The target is a LysR family transcriptional regulator from Pseudomonadota, possibly a single domain of it.

Target sequence: MKMDPDWDLYRSFLAVLDEGSLSGAARALGLAQPTIGRHVDALEQALGLELFTRSQHGLAPTDAALELRPYAQSL

Starting nanobody, numbered sequentially along the chain: QVQLQESGGGLVQPGGSLRLSCAASGSISDLGTIGWYRQPPGKQREWVATIIDEDFIIYADSVKGRFAISRDNAKNTVYLQMNDLKPEDTAVYYCNAVEGGELSWGQGTQVTVSS

Folding the sequences together gives this model.
């Protein structure tokens, strides 16, 4: 049994990367913003990676997030 | 819970090489993602590399082309081959793993690259 995160988590992750914010991703996917936040948190836990950091201007992707993008896109 | 132990650290000259090992033991049913991190003196811990599943590997830009991660599933061990080492690679290196939804960290191994 694999420890892979659900593809829903990767879809939310990609939306946050593309939109630059949780609220933008929520609008793009038609989901509640807290759901997007929980998906990103769950993905970080499942991979043992920090994917976004907080700033005054919202979420910023980490280097790991940028490297993970092609993997997430292949799912 | 999985237990992790790093080894292979040491003192090396710039341009040298080291291979780190991250050996997993304990309640292991199916290791998935294993990552390497490092904490330079006086700085925050930073991500180095991660192997996702058996065949997808991501590296931080600062180590691409110099470091290579590999995995020996028979030994439940992940390796970090570090080549062309530089003084800025000096750090305590940690591995982590996610097993059964839980994140575990090793104790760390010191790598010192003296100029």
């Amino acid at each position: 049994m694999k420890m892979d995160p659900d593809w829903d988590l990767y879809r939310s992750f990609l939306a946050v990367l593309d939109e630059g914010s949780l609220s933008g991703a929520a609008r793009a996917l038609g989901l509640a913003q807290p759901t997007i936040g929980r998906h990103v948190d769950a993905l970080e836990q499942a991979l043992g990676l920090e994917l976004f950091t907080r700033s005054q201007h919202g979420l910023a992707p980490t280097d790991a997030a940028l490297e993970l993008r092609p993997y997430a896109q292949s799912l | 819970q999985v237990q992790l132990q790093e080894s292979g650290g040491g003192l090396v000259q710039p341009g040298g090489s080291l291979r780190l090992s991250c050996a997993a033991s304990g309640s292991i049913s199916d290791l998935g993602t294993i990552g390497w991190y490092r904490q330079p003196p006086g700085k925050q811990r930073e991500w180095v590399a991660t192997i996702i599943d058996e065949d997808f590997i991501i590296y931080a830009d600062s180590v691409k082309g110099r470091f290579a991660i590999s995995r020996d599933n028979a030994k439940n061990t992940v390796y970090l081959q570090m080549n062309d080492l530089k003084p800025e690679d000096t750090a305590v290196y940690y591995c982590n793993a996610v097993e059964g939804g839980e994140l575990s960290w090793g104790q760390g191994t010191q790598v010192t690259v003296s100029s």

All structures and binding outcomes here come from computation, and none has been measured.

## Mutant 1

Binder Gly101, in CDR3, only grazes target Met3 and Gln45. What follows from changing Gly101 to Trp?

The modelled interface deteriorates. The nanobody adopts a different pose, with Trp101 hydrogen-bonding to the backbone of target Leu17 and lying against Leu17, Gly20, Leu59, Ala60 and Pro61. The bulky ring may not fit the original arrangement.

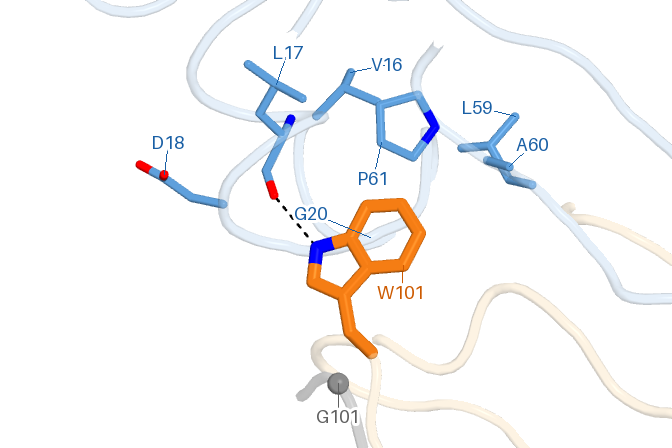
Gly101 to Trp near target Leu17, Gly20 and Pro61, with the old binder overlaid on the new pose (old side chain gray, new orange, target blue). The close-ups each come from a single predicted structure, whose polar contacts are dashed; the text goes by what most predictions agree on, which may be fewer bonds.

## Mutant 2

Binder Thr33, in CDR1, rests on target Leu47, and Ile58, in CDR2, on target Glu67. How do Thr33 to Glu and Ile58 to Arg fare together?

The mutant ranks far lower, with no reliable placement on the target. Arg could in principle pair with Glu67, but both edits put charges where nonpolar contact may matter more.

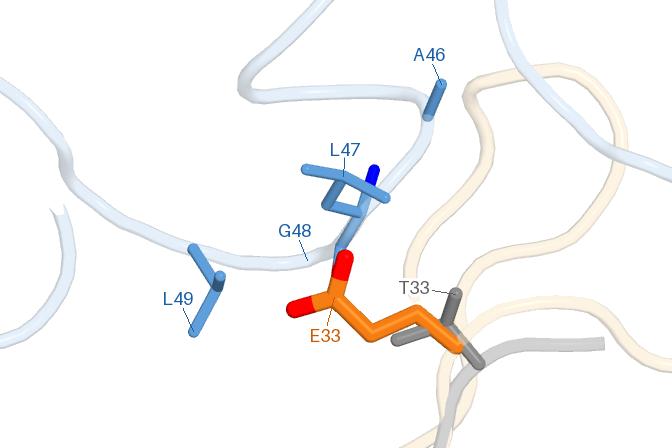
Thr33 to Glu, overlaid on the earlier pose, beside target Ala46 to Leu49.

## Mutant 3

Neither Gly32 in CDR1 nor Glu102 in CDR3 touches the target consistently. Do Gly32 to Glu and Glu102 to Val matter?

The pair outperforms in silico and is carried forward. Neither new residue makes steady contact, but binder Thr33 gains a hydrogen bond to the backbone of target Leu47. An indirect effect on loop shape is plausible, though neither edit can be credited alone.

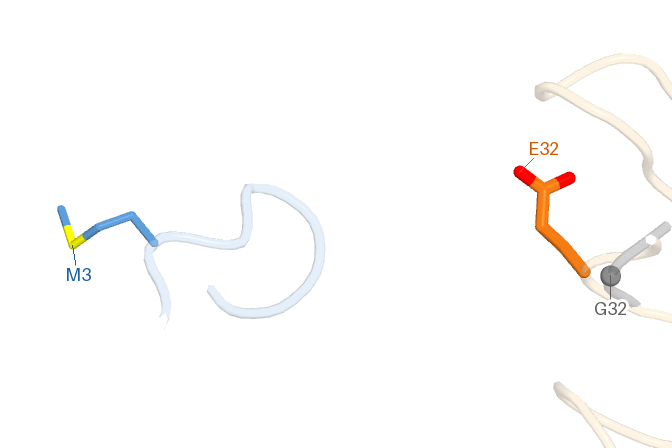
Gly32 to Glu, with target Met3.

## Mutant 4

Binder Tyr59, in CDR2, brushes target Glu67. What does Tyr59 to Thr do?

It gives a better predicted binder, and Thr59 stays. The contact with Glu67 remains marginal, so the contacts do not explain the gain.

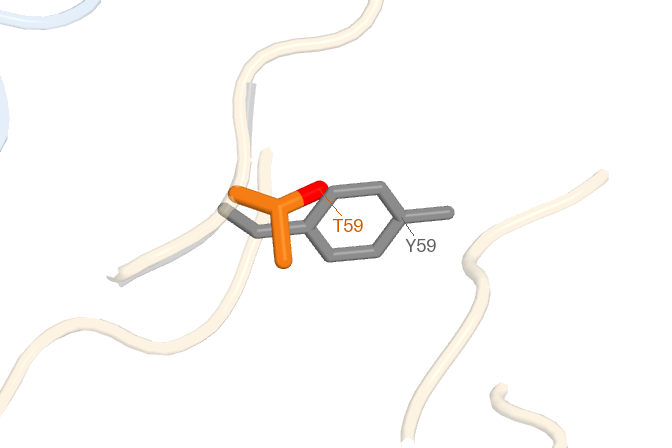
Tyr59 to Thr, with no target residue close enough to draw.

## Mutant 5

Binder Thr50, in CDR2, lightly touches target Leu49, as Gly101 does target Gln45. What comes of Thr50 to Tyr with Gly101 to Ser?

The mutant ranks far below the best design so far, and its pose is uncertain. Tyr may crowd Leu49, or the loop may need glycine's flexibility.

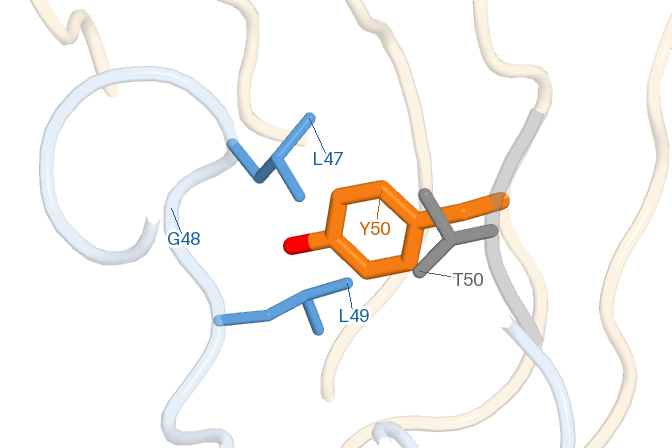
Thr50 to Tyr beside target Leu47, Gly48 and Leu49.

## Mutant 6

Binder Phe56, in CDR2, lies against target Tyr71, while Val98, in CDR3, skims target Gln45 through Gly48. How do Phe56 to Met and Val98 to Ser compare?

The modelled interface deteriorates sharply. Met56 still meets Tyr71, Ser98 hydrogen-bonds to the backbone of target Ala46, and binder Leu103 settles against target Gly48. These gains may not repay the loss of valine's nonpolar surface or the floppier side chain at 56.

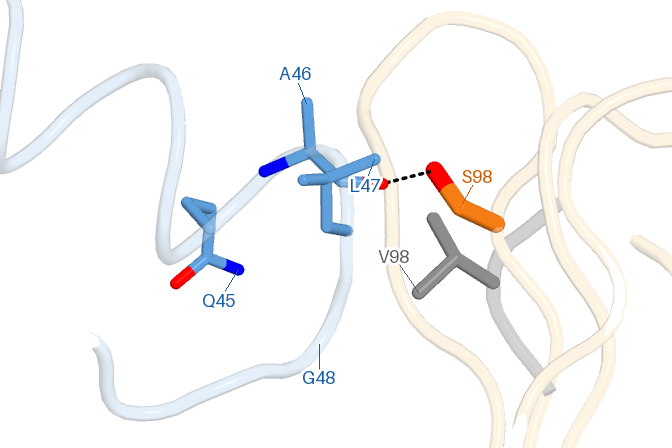
Val98 to Ser beside target Gln45 to Gly48.

## Mutant 7

Binder Thr33 both rests on target Leu47 and bonds to its backbone, and Ile52, in CDR2, contacts target Tyr71. What is the effect of Thr33 to Ala plus Ile52 to Glu?

This is a much poorer predicted binder, without a dependable pose. Ala lacks threonine's hydroxyl, and Glu brings charge to a hydrophobic patch; either could be responsible.

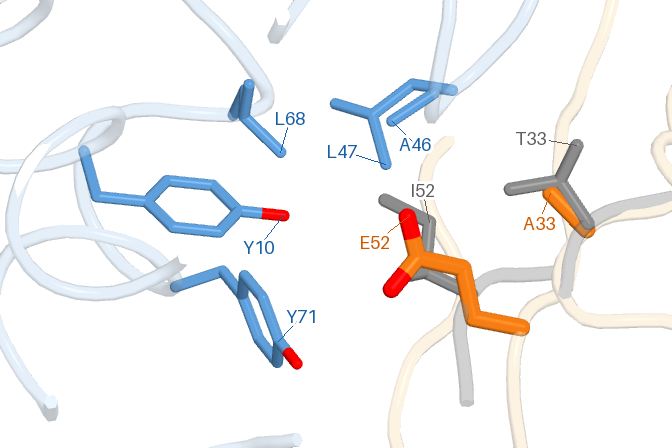
Ile52 to Glu and Thr33 to Ala, overlaid on the earlier pose, near target Leu47, Leu68 and Tyr71.

## Mutant 8

Binder Ile58 sits against target Glu67. Does the conservative edit Ile58 to Leu make a difference?

It is expected to hurt, although Leu58 keeps Glu67 and also reaches target Leu68. The two side chains are isomers, so isoleucine's branching next to the backbone probably suits this spot better.

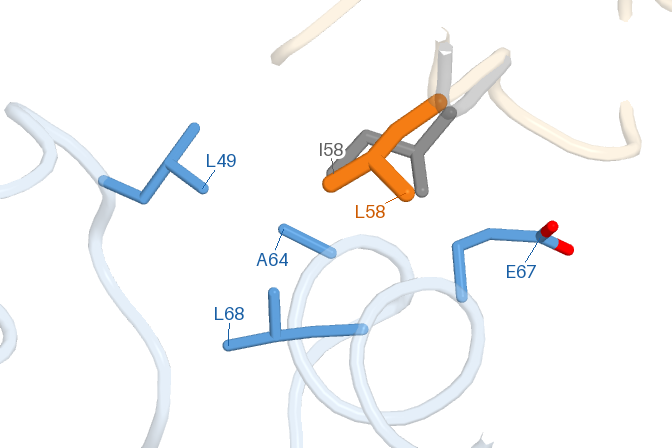
Ile58 to Leu among target Leu49, Ala64, Glu67 and Leu68.

## Mutant 9

With binder Ile58 on target Glu67 and Val98 skimming target Gln45 through Gly48, what happens with Ile58 to Phe and Val98 to Ile?

The pair underperforms badly in silico, and no convincing pose emerges. Both edits add bulk, which these sites may lack room for.

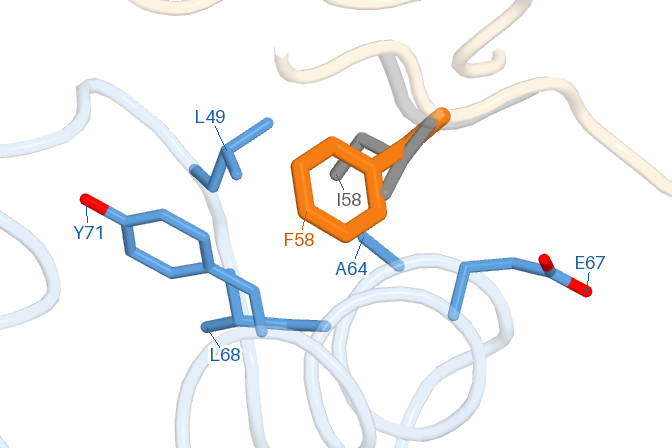
Ile58 to Phe, overlaid on the earlier pose, near target Glu67, Leu68 and Tyr71.

## Mutant 10

Binder Thr33 bonds to the backbone of target Leu47, part of the stretch Val98 grazes. Where do Thr33 to Ile and Val98 to Tyr leave the design?

It ranks far lower and cannot be placed reliably. Ile has no hydroxyl to offer, and Tyr may be too large so near the target backbone.

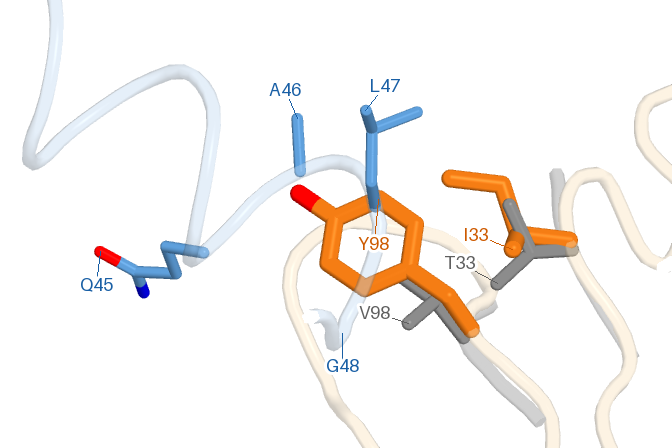
Val98 to Tyr and Thr33 to Ile, overlaid on the earlier pose, beside target Gln45 to Gly48.

## Mutant 11

In the best design so far, binder Glu32 just reaches target Ala46. What about Glu32 to Leu?

The result is a poorer predicted binder. Leu32 makes only glancing contact with Ala46 and Leu47, probably burying too little to justify a greasy side chain.

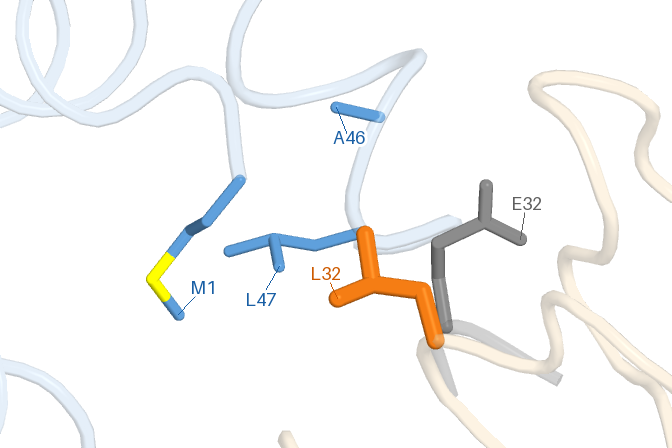
Glu32 to Leu near target Met1, Ala46 and Leu47.

## Mutant 12

Binder Thr50 and Gly101 have faint contacts with target Leu49 and Gln45, respectively. How does Thr50 to Leu with Gly101 to Leu perform?

It underperforms by a wide margin in silico, leaving the pose unresolved. As in mutant 5, both positions grow together, so crowding is plausible at either.

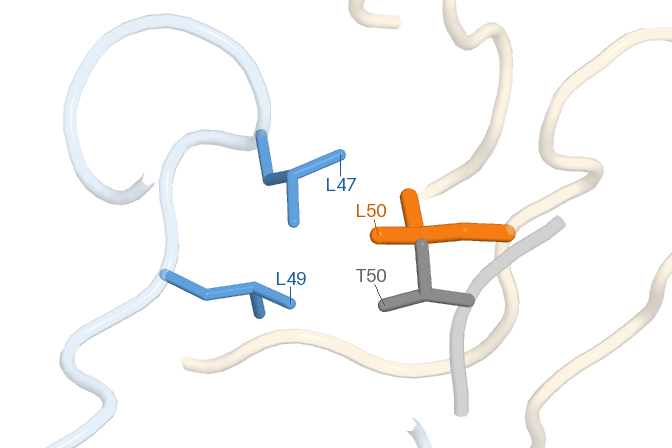
Thr50 to Leu beside target Leu47 and Leu49.

## Mutant 13

In CDR2, binder Asp53 hydrogen-bonds to target Tyr71, and Phe56 leans on the same residue. What do Asp53 to Gln and Phe56 to Ile bring?

The modelled interface improves, and both edits are kept. Gln53 gives up the hydrogen bond and only brushes target Met3 and Tyr71. Ile56 holds the Tyr71 contact, while binder Ile52 switches from Tyr71 to target Leu47. This repacking may be the benefit, as may shedding a charge that began near target Asp4, but the edits are not tested separately.

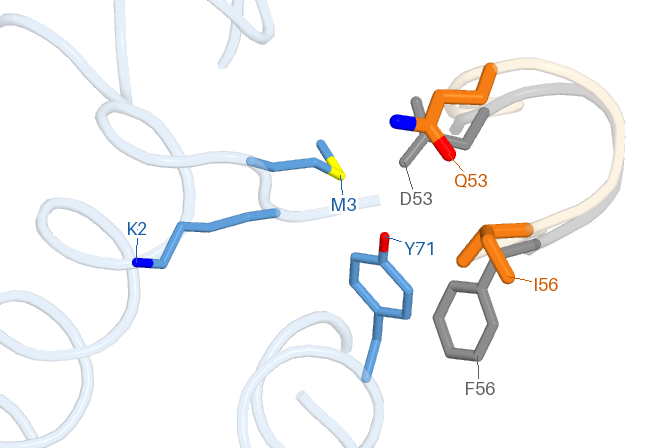
Asp53 to Gln and Phe56 to Ile near target Lys2, Met3 and Tyr71.

## Mutant 14

Binder Leu31, in CDR1, has no steady target contact, and Val98 skims target Gln45 through Gly48. What results from Leu31 to Phe and Val98 to Thr?

The mutant ranks lower. Phe31 finds no lasting contact either, and Thr98 hydrogen-bonds to the backbone of target Ala46. That bond may not offset the cost of taking a hydroxyl out of water.

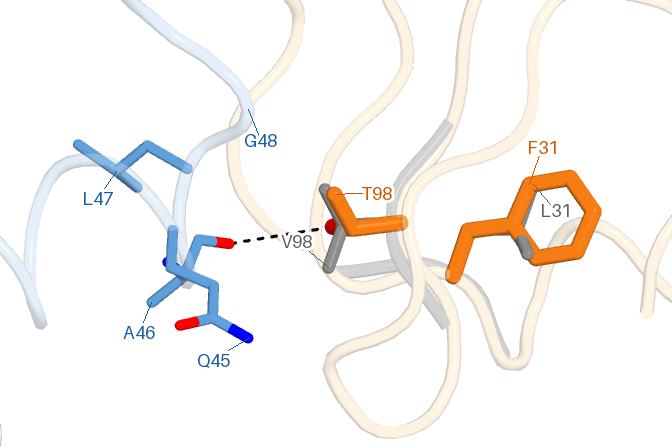
Val98 to Thr and Leu31 to Phe, with target Gln45 to Gly48.

## Mutant 15

Binder Ile57, in CDR2, lacks steady target contact, while Val98 still grazes the same stretch. How does Ile57 to Leu fare alongside Val98 to Thr?

The combination is expected to hurt. Leu57 stays clear of the target, and Thr98 bonds to the backbone of target Ala46 and presses against that residue. Two setbacks sharing Thr98 suggest, without isolating it, that nonpolar valine suits this site better.

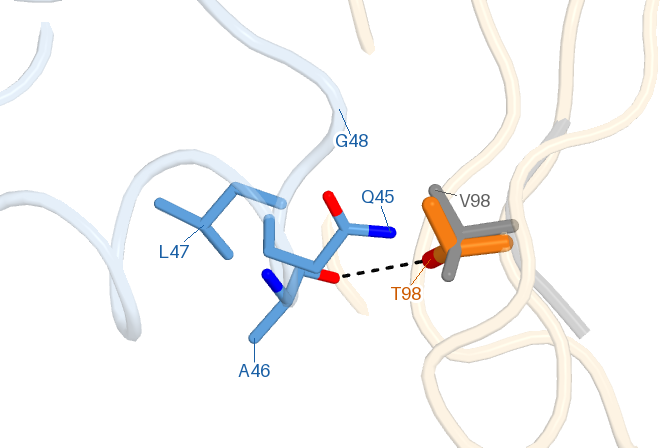
Val98 to Thr beside target Gln45 to Gly48.

## Mutant 16

Binder Ile58 still lies against target Glu67. What does Ile58 to Tyr do on its own?

The mutant is a far poorer predicted binder, with no trustworthy pose. The ring is probably too large, consistent with the Phe58 mutant and a close fit around isoleucine.

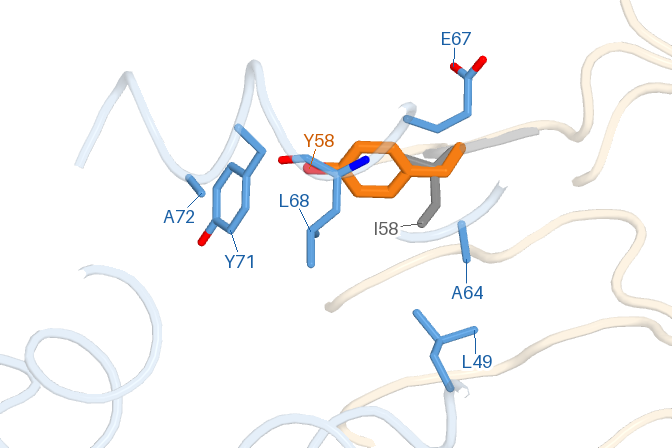
Ile58 to Tyr, overlaid on the earlier pose, near target Glu67, Leu68 and Tyr71.

## What the predictions favor

The best design overall is mutant 13, which combines Gly32 to Glu, Asp53 to Gln, Phe56 to Ile, Tyr59 to Thr and Glu102 to Val. It ranks far above the start, with a confidently modelled interface.

Final sequence: QVQLQESGGGLVQPGGSLRLSCAASGSISDLETIGWYRQPPGKQREWVATIIQEDIIITADSVKGRFAISRDNAKNTVYLQMNDLKPEDTAVYYCNAVEGGVLSWGQGTQVTVSS

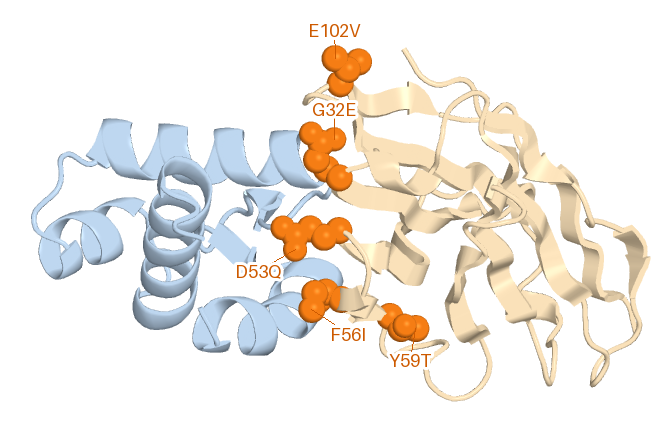
The final complex, with the target pale blue, the binder pale orange and side chains that differ from the start as orange spheres.

The predictions favor a binder that grips the target's Gln45 to Leu49 stretch through backbone hydrogen bonds: from Thr33 to Leu47, from Tyr37 to Gly48, and from the backbone of Gly101 to Gln45. Compact nonpolar side chains supply packing, with binder Ile52 on target Leu47, Ile56 on Tyr71 and Ile58 on Glu67. In the framework, Trp47 covers target Leu49, Asp63, Ala64 and Glu67, and Lys64 forms a salt bridge with Glu67, despite the like charge of nearby binder Asp61. These framework contacts are never varied.

On the binder, the predictions favor keeping isoleucine at 58, glycine at 101 and glutamate over leucine at 32. Thr33, Thr50 and Val98 also look worth keeping, though they are only changed alongside other edits. Avoid aromatic bulk at 58 and 101, and be wary of charges at 33, 52 and 58 or a hydroxyl at 98. An added contact does not by itself improve predicted binding.